Engineer: The target is a ubiquitin-like domain-containing protein from Sphaeramia orbicularis: MSTVHTLLRQPGGQQQLRVILPTSSEKVLDLCDNQEQMKKMTVMQVKKKITEQLIGPDTDLRLVFGTQTLEDLQLLSSYGIKHLSIIRTLLRVAGGTR

The starting design is a 91-residue minibinder: SKEEARREMLGLIAEFIDYWIKKLKRIGSKDAKKLIKILADAKREILKTGEMERALDRALRRLDKAKIKDKRLKRKVRRMLRQAKKAAAAQ

A model of the two together, with the target as the first chain:
Amino acid sequence: MSTVHTLLRQPGGQQQLRVILPTSSEKVLDLCDNQEQMKKMTVMQVKKKITEQLIGPDTDLRLVFGTQTLEDLQLLSSYGIKHLSIIRTLLRVAGGTR
Amino acid sequence: SKEEARREMLGLIAEFIDYWIKKLKRIGSKDAKKLIKILADAKREILKTGEMERALDRALRRLDKAKIKDKRLKRKVRRMLRQAKKAAAAQ
């Protein structure tokens, strides 16, 4: 038997997203430790993580999954977003769209 | 249960308001300070009464009457208040 023990991890494993930055580069975002936590995550919380970890605070982002622009108070799961889903990010929407 | 869903939505809306208050604090302008007061008062009313839509409607009316020179910022805060109201109404 191996004497090496894996560090404590939550059931369901780490949940991550593939984030396409406004520069077109891709980075992997660590969201949370398990699926149960991910089911409770909102778009706002993901935006906070992206700006804190990958881009910088005060960046006004619009997130897109497939053809859908994501609304801040909606759950990720309501869009079918799951582990390693691809999320595109856009800086401020041109032309005054809200 | 319905009670749990309502409490969760109330918590999410309070968090959303706090998120915007932090953004406004980083701006630090006189307009931002006026908007912070409107948002803080709305959050307090929501937490005290549980009447999310009523509090958000009052906040929208206060925003429309407020003398805000930064019209882009005013539009952004109006949009966030309308998003919160939409989420509250879905409960």

How does it sit?

Analyst: All structures and outcomes here are computed predictions, with no experiment behind them. On binder helix 1, Phe16 lies against target Met44, Asp72 and Leu73. Binder Glu15 and Tyr19 also cover Met44, with Tyr19 reaching target Lys48, while Leu12 meets target Thr42 and Arg26 pairs with target Asp58. On binder helix 4, Lys76 and Lys86 form salt bridges with target Asp60 and Glu71 respectively, and Ala87 rests on target Leu73.

Engineer: Compare each mutant with the incumbent, the best design so far. Binder Arg75, on helix 4, has no lasting target contact. Does p.Arg75Lys make the binder stick better?

Analyst: No, predicted binding stays roughly where it was, and the incumbent remains. Lysine finds no stable partner either, and keeps the same charge.

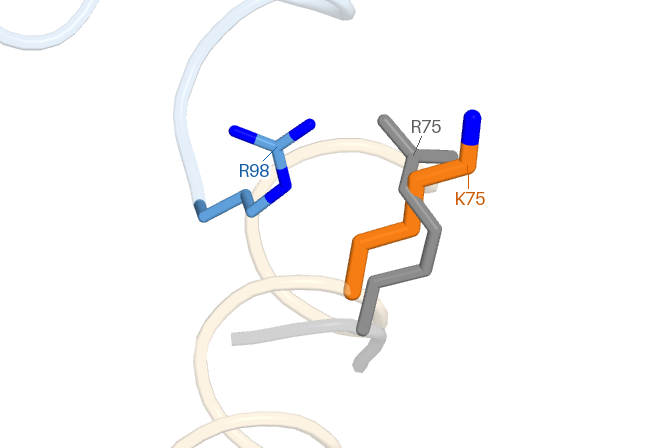
The change p.Arg75Lys near target Arg98, with the old side chain gray, the new one orange and target residues blue. Only one of the repeated predictions is pictured each time, with dashes for its possible hydrogen bonds; the text counts only contacts that most of the models share.

Engineer: Binder Phe16 covers target Met44, Asp72 and Leu73, and Lys86 pairs with target Glu71. If the binder carried p.Phe16Trp + p.Lys86His, would binding get stronger?

Analyst: No, it is predicted to weaken instead. No reliable pose emerges. Tryptophan may be too bulky, and mostly neutral histidine may pair poorly with an acid, but their effects cannot be separated.

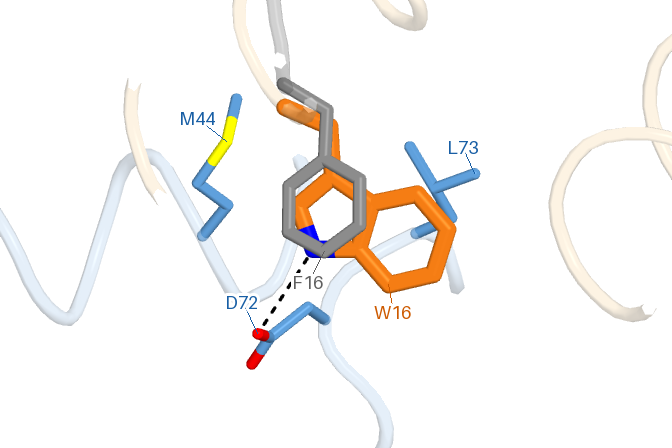
The change p.Phe16Trp with target Met44, Asp72 and Leu73.

Engineer: Binder Ala84, on helix 4, just grazes target Leu73. Predict the consequence of p.Ala84Val.

Analyst: Probably weaker engagement, with no dependable placement in the prediction. Branched valine may crowd this spot, and it generally suits helices less well than alanine.

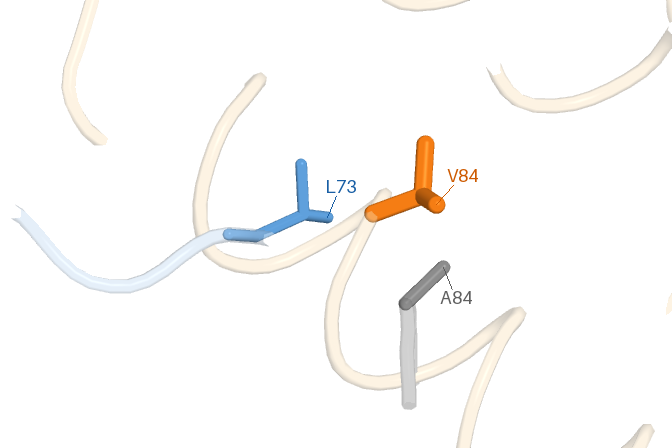
The change p.Ala84Val beside target Leu73.

Engineer: Binder Arg79, on helix 4, has no steady partner. Is my colleague right that p.Arg79Lys binds more poorly?

Analyst: No, predicted binding is comparable, so the incumbent stays. The lysine is also unengaged, but the pose moves. Binder Lys22 gains a bridge to target Asp58, while the links to target Asp60 and Glu71 go, as does binder Tyr19's contact with target Lys48.

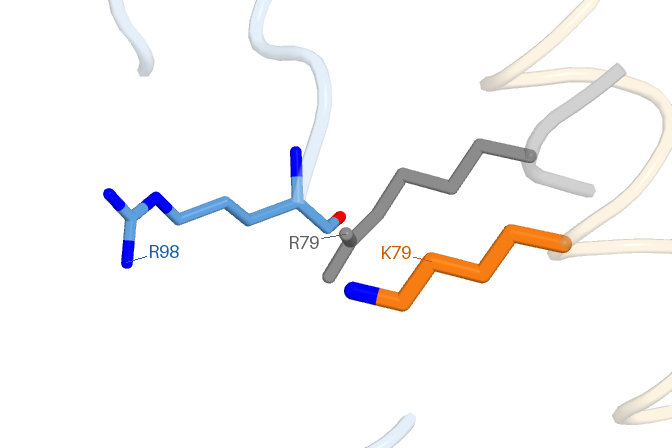
The change p.Arg79Lys with target Arg98.

Engineer: Binder Lys76 bridges to target Asp60. Does p.Lys76Arg make it stick better?

Analyst: Yes, predicted binding improves, and this mutant becomes the incumbent. Arginine keeps that bridge in a shifted pose, although it nears the positive target Arg92 and binder Lys86 loses target Glu71. Its broad guanidinium group may meet the carboxylate more favorably.

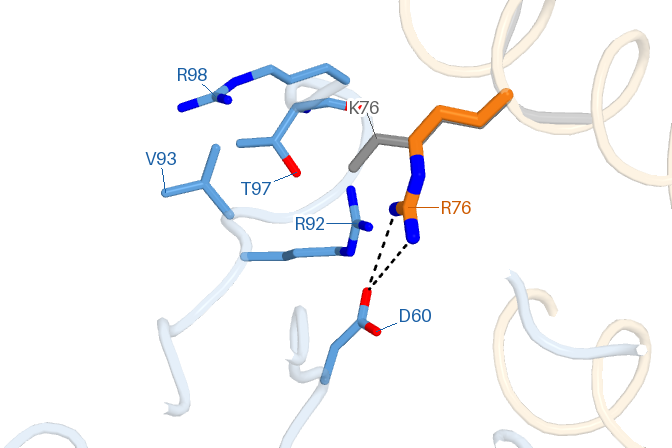
The change p.Lys76Arg, with the old binder laid onto the new pose, near target Asp60 and Arg92.

Engineer: Binder Phe16 still sits on target Met44, Asp72 and Leu73. With p.Phe16Met, would binding get stronger?

Analyst: No, it is predicted to weaken greatly, with no trustworthy pose. Methionine is hydrophobic too, so the patch seems to need the shape and rigidity of the phenyl ring.

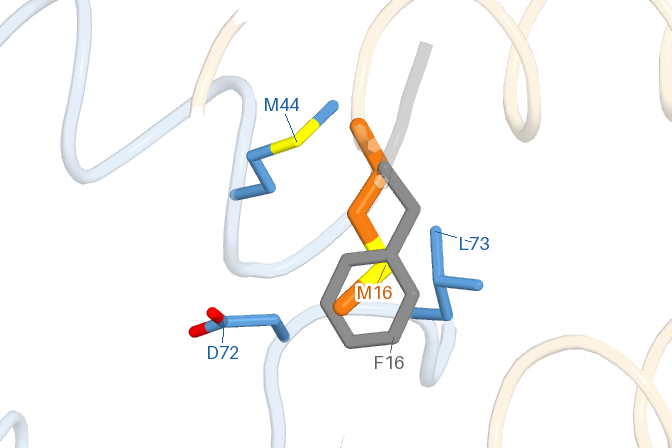
The change p.Phe16Met with target Met44, Asp72 and Leu73.

Engineer: In the incumbent, binder Glu15 lies on target Met44 and bridges to target Lys48. Predict the consequence of p.Glu15Gln.

Analyst: Weaker engagement is expected. Glutamine only brushes Met44 and makes no bridge. The pose shifts, adding contacts with target Pro57, Glu71 and Ala94 that do not compensate. Since the side chains are similar in size, the lost charge is the likely cause.

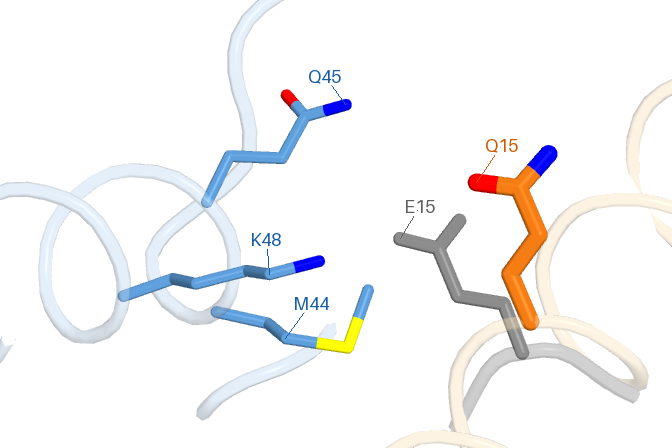
The change p.Glu15Gln with target Met44, Gln45 and Lys48.

Engineer: Binder Glu15 and Arg76 pair with target Lys48 and Asp60 respectively. My colleague thinks p.Glu15Arg + p.Arg76Phe binds more poorly. Is that true?

Analyst: Yes, predicted binding is far poorer, and no convincing pose appears. Arginine could repel target Lys48, and phenylalanine cannot form a salt bridge, so either or both may be responsible.

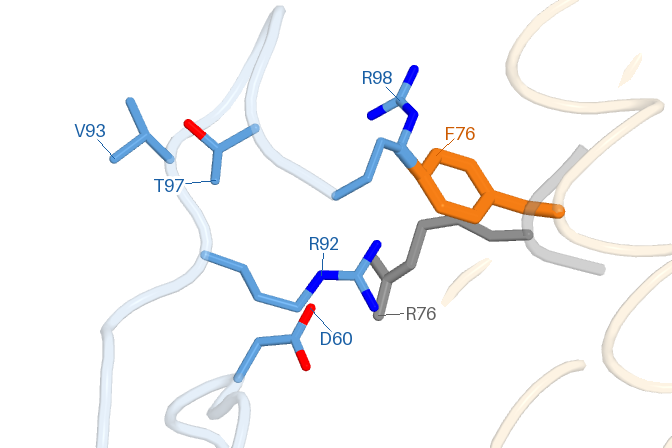
The change p.Arg76Phe with target Asp60 and Arg92.

Engineer: Binder Leu12 now rests on target Leu73, and binder Lys86 has no stable contact. Does p.Leu12Arg + p.Lys86Arg make it stick better?

Analyst: Yes, modelled binding improves, and both changes carry forward. Arg12 lies along target Thr42 and Leu75 and hydrogen-bonds to the Leu73 backbone, while Arg86 bridges to target Glu71. The pose shifts, bringing binder Arg79 to target Asp60 and Arg92, though binder Glu15 and Lys23 lose salt bridges. Arginine's reach and polar tip plausibly help, but neither change can take sole credit.

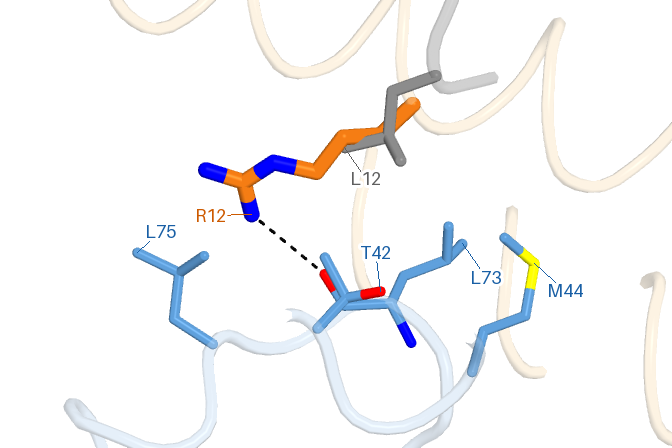
The change p.Leu12Arg with target Thr42, Met44, Leu73 and Leu75.

Engineer: Binder Lys23, on helix 1, hydrogen-bonds to the backbone of target Pro57. If it carried p.Lys23Arg, would binding strengthen?

Analyst: No, it is predicted to stay about the same, so lysine remains. Arginine only skims target Asp58 and Thr59, suggesting that the backbone bond contributes little.

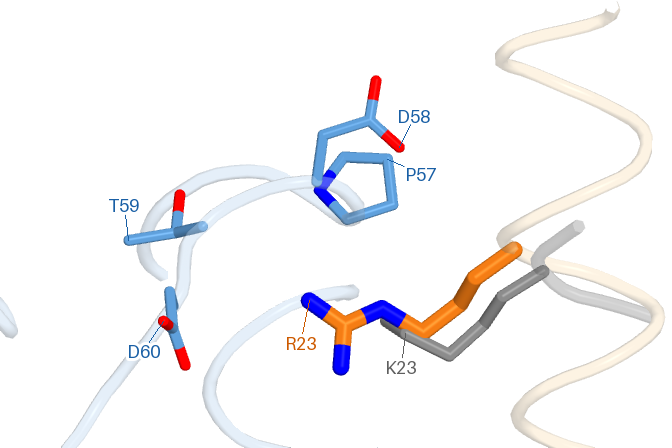
The change p.Lys23Arg with target Pro57 through Asp60.

Engineer: Binder Tyr19 leans on target Met44 and Lys48. Predict the consequence of p.Tyr19Trp.

Analyst: Much stronger engagement is predicted, making this the incumbent. Tryptophan keeps those contacts and adds target Lys47. Binder Glu15 regains its bridge to target Lys48, and binder Gln83 gains a hydrogen bond to target Asp72. The larger ring probably covers the methionine and the lysines' hydrocarbon stems more fully.

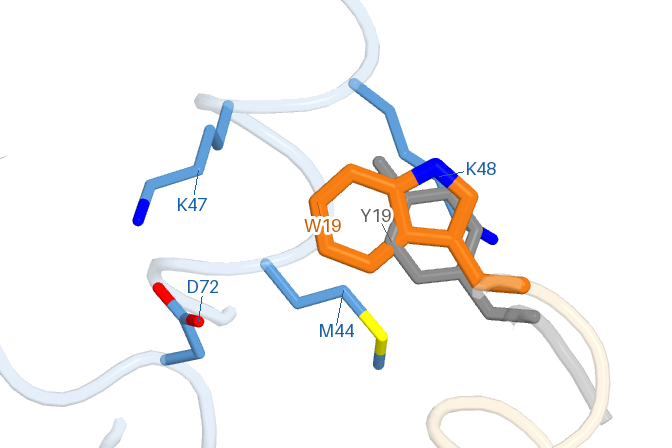
The change p.Tyr19Trp with target Met44, Lys47, Lys48 and Asp72.

Engineer: Binder Arg79 bridges to target Asp60 and lies against Arg92, while Gln83, also on binder helix 4, touches and hydrogen-bonds to target Asp72. Does p.Arg79Lys + p.Gln83Tyr bind more poorly, as my colleague thinks?

Analyst: No, computed binding is comparable, and neither change is kept. Lys79 disengages, whereas Tyr83 lies on target Glu71 and Leu73 and bonds to the backbones of Asp72 and Leu73. Binder Arg86 loses its bridge, but helix 1 picks up contacts, so gains may offset losses.

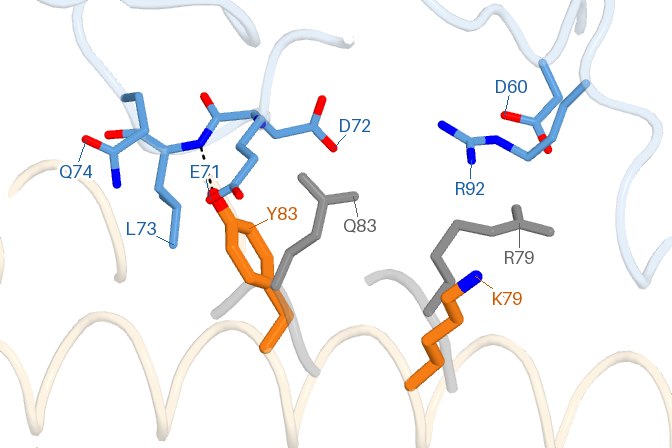
The changes p.Arg79Lys + p.Gln83Tyr with target Asp60, Glu71, Asp72, Leu73 and Arg92.

Engineer: Binder Arg12 contacts target Thr42, Leu75 and the Leu73 backbone, and Arg76 holds target Asp60. Does p.Arg12Met + p.Arg76Lys make it stick better?

Analyst: No, predicted binding is far worse. Met12 loses the backbone bond and only grazes the target, while Lys76 retains its contacts. That points toward position 12, but lysine was already less favored at 76, so both may contribute.

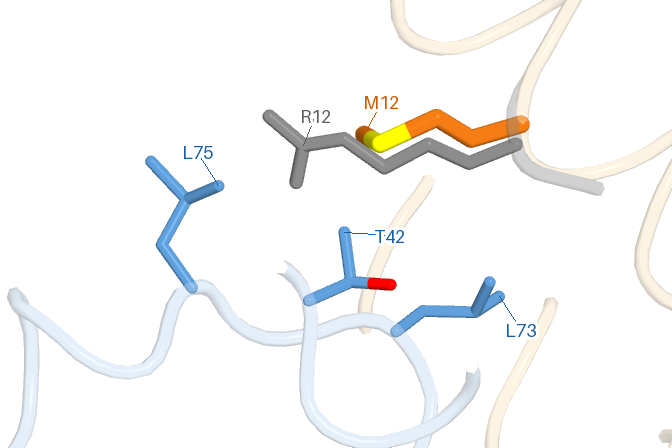
The change p.Arg12Met with target Thr42, Leu73 and Leu75.

Engineer: Binder Arg72, on helix 4, bridges to target Asp60 and bonds to the backbone of target Arg92. With p.Arg72Lys, would binding get stronger?

Analyst: No, it is expected to stay about the same, and the incumbent stands. Lysine holds neither contact. Perhaps binder Arg76 and Arg79 already satisfy that aspartate.

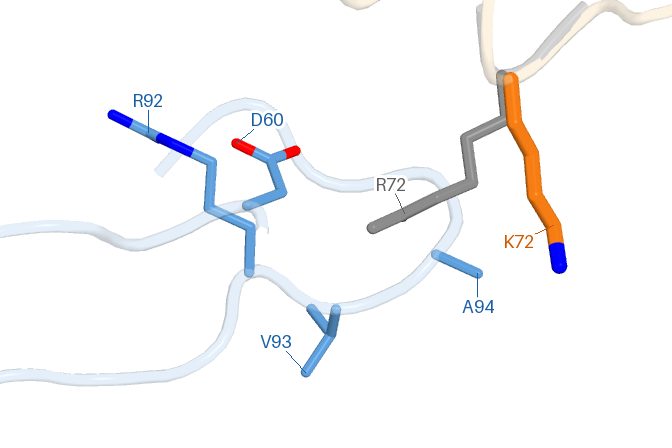
The change p.Arg72Lys with target Asp60, Arg92, Val93 and Ala94.

Engineer: Binder Glu15 touches target Met44 and pairs with Lys48. Predict the consequence of p.Glu15Trp.

Analyst: Much weaker engagement is predicted. Tryptophan still meets Met44 but cannot make the bridge. Binder Trp19 also loses target Lys47, Arg26 its bridge to target Asp58, and Gln83 a hydrogen bond to target Asp72. Added bulk probably compounds the missing charge.

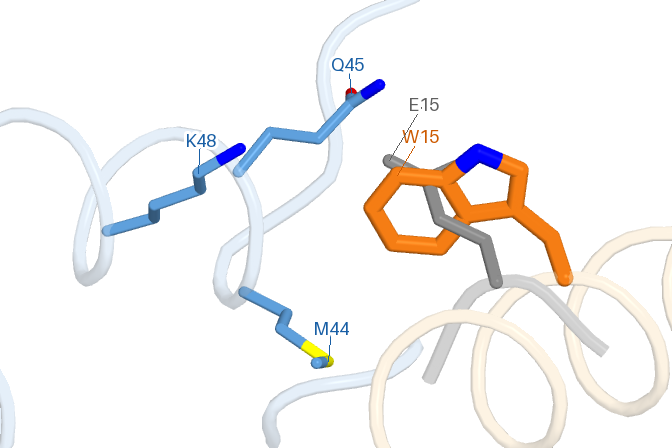
The change p.Glu15Trp with target Met44, Gln45 and Lys48.

Engineer: Binder Arg79 pairs with target Asp60 while pressing against the like-charged target Arg92. Is my colleague right that p.Arg79Ile binds more poorly?

Analyst: Yes, according to the prediction. Isoleucine makes no lasting contact, and binder Gln83 loosens its hold on target Asp72. Lysine also lost the bridge, alongside p.Gln83Tyr, without a net penalty, so the bridge alone may not explain this. A long, positive side chain may simply suit the site.

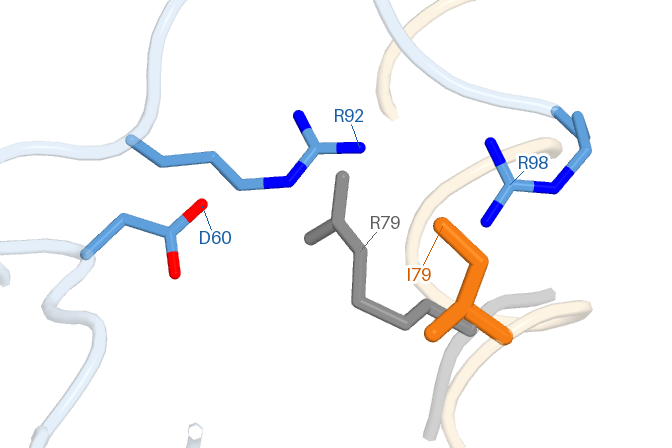
The change p.Arg79Ile with target Asp60, Arg92 and Arg98.

Engineer: Binder Arg75 still lacks a steady partner. Does p.Arg75Tyr make it stick better?

Analyst: No, predicted binding stays roughly where it was, and arginine is retained. Tyrosine touches target Gly95 and bonds to the Gly96 backbone, but this tail is probably too flexible to offer much.

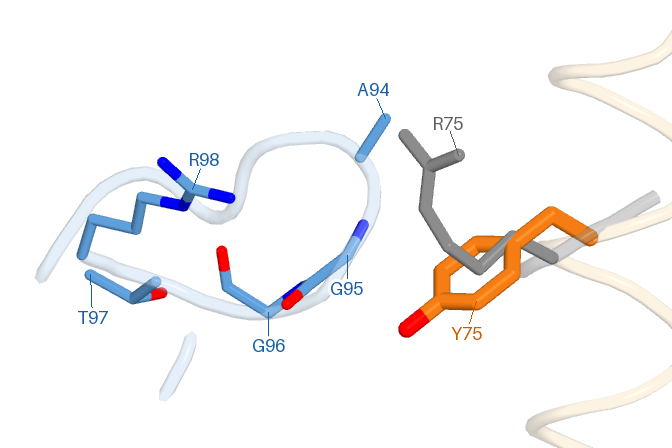
The change p.Arg75Tyr with target Ala94 through Arg98.

Engineer: Which design comes out best overall?

Analyst: The one carrying p.Leu12Arg + p.Tyr19Trp + p.Lys76Arg + p.Lys86Arg, with a confidently modelled interface and far better predicted binding than the start: SKEEARREMLGRIAEFIDWWIKKLKRIGSKDAKKLIKILADAKREILKTGEMERALDRALRRLDKAKIKDKRLKRRVRRMLRQAKRAAAAQ

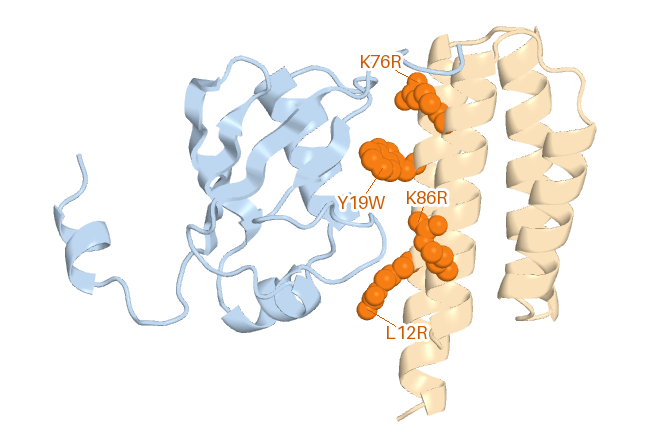
The whole final complex, with the target pale blue, the binder pale orange and side chains that differ from the start as orange spheres.

Engineer: What does this target want from a binder?

Analyst: On binder helix 1, the predictions favor aromatic cover for target Met44, with phenylalanine at 16 and tryptophan at 19, beside a glutamate at 15 for target Lys48. Around that core they favor arginines: at 76 for target Asp60 and, introduced together, at 12 for the target Leu73 backbone and 86 for target Glu71. Binder Arg26, Arg79, Gln83 and Ala87 complete the main contacts, while positions 23, 72 and 75 tolerate the substitutions tried.

The predictions argue against removing the negative charge at binder position 15, trading the ring at 16 for methionine, and placing isoleucine at 79 or valine at 84. Extra contact with the target's glycine-rich tail brings no predicted gain.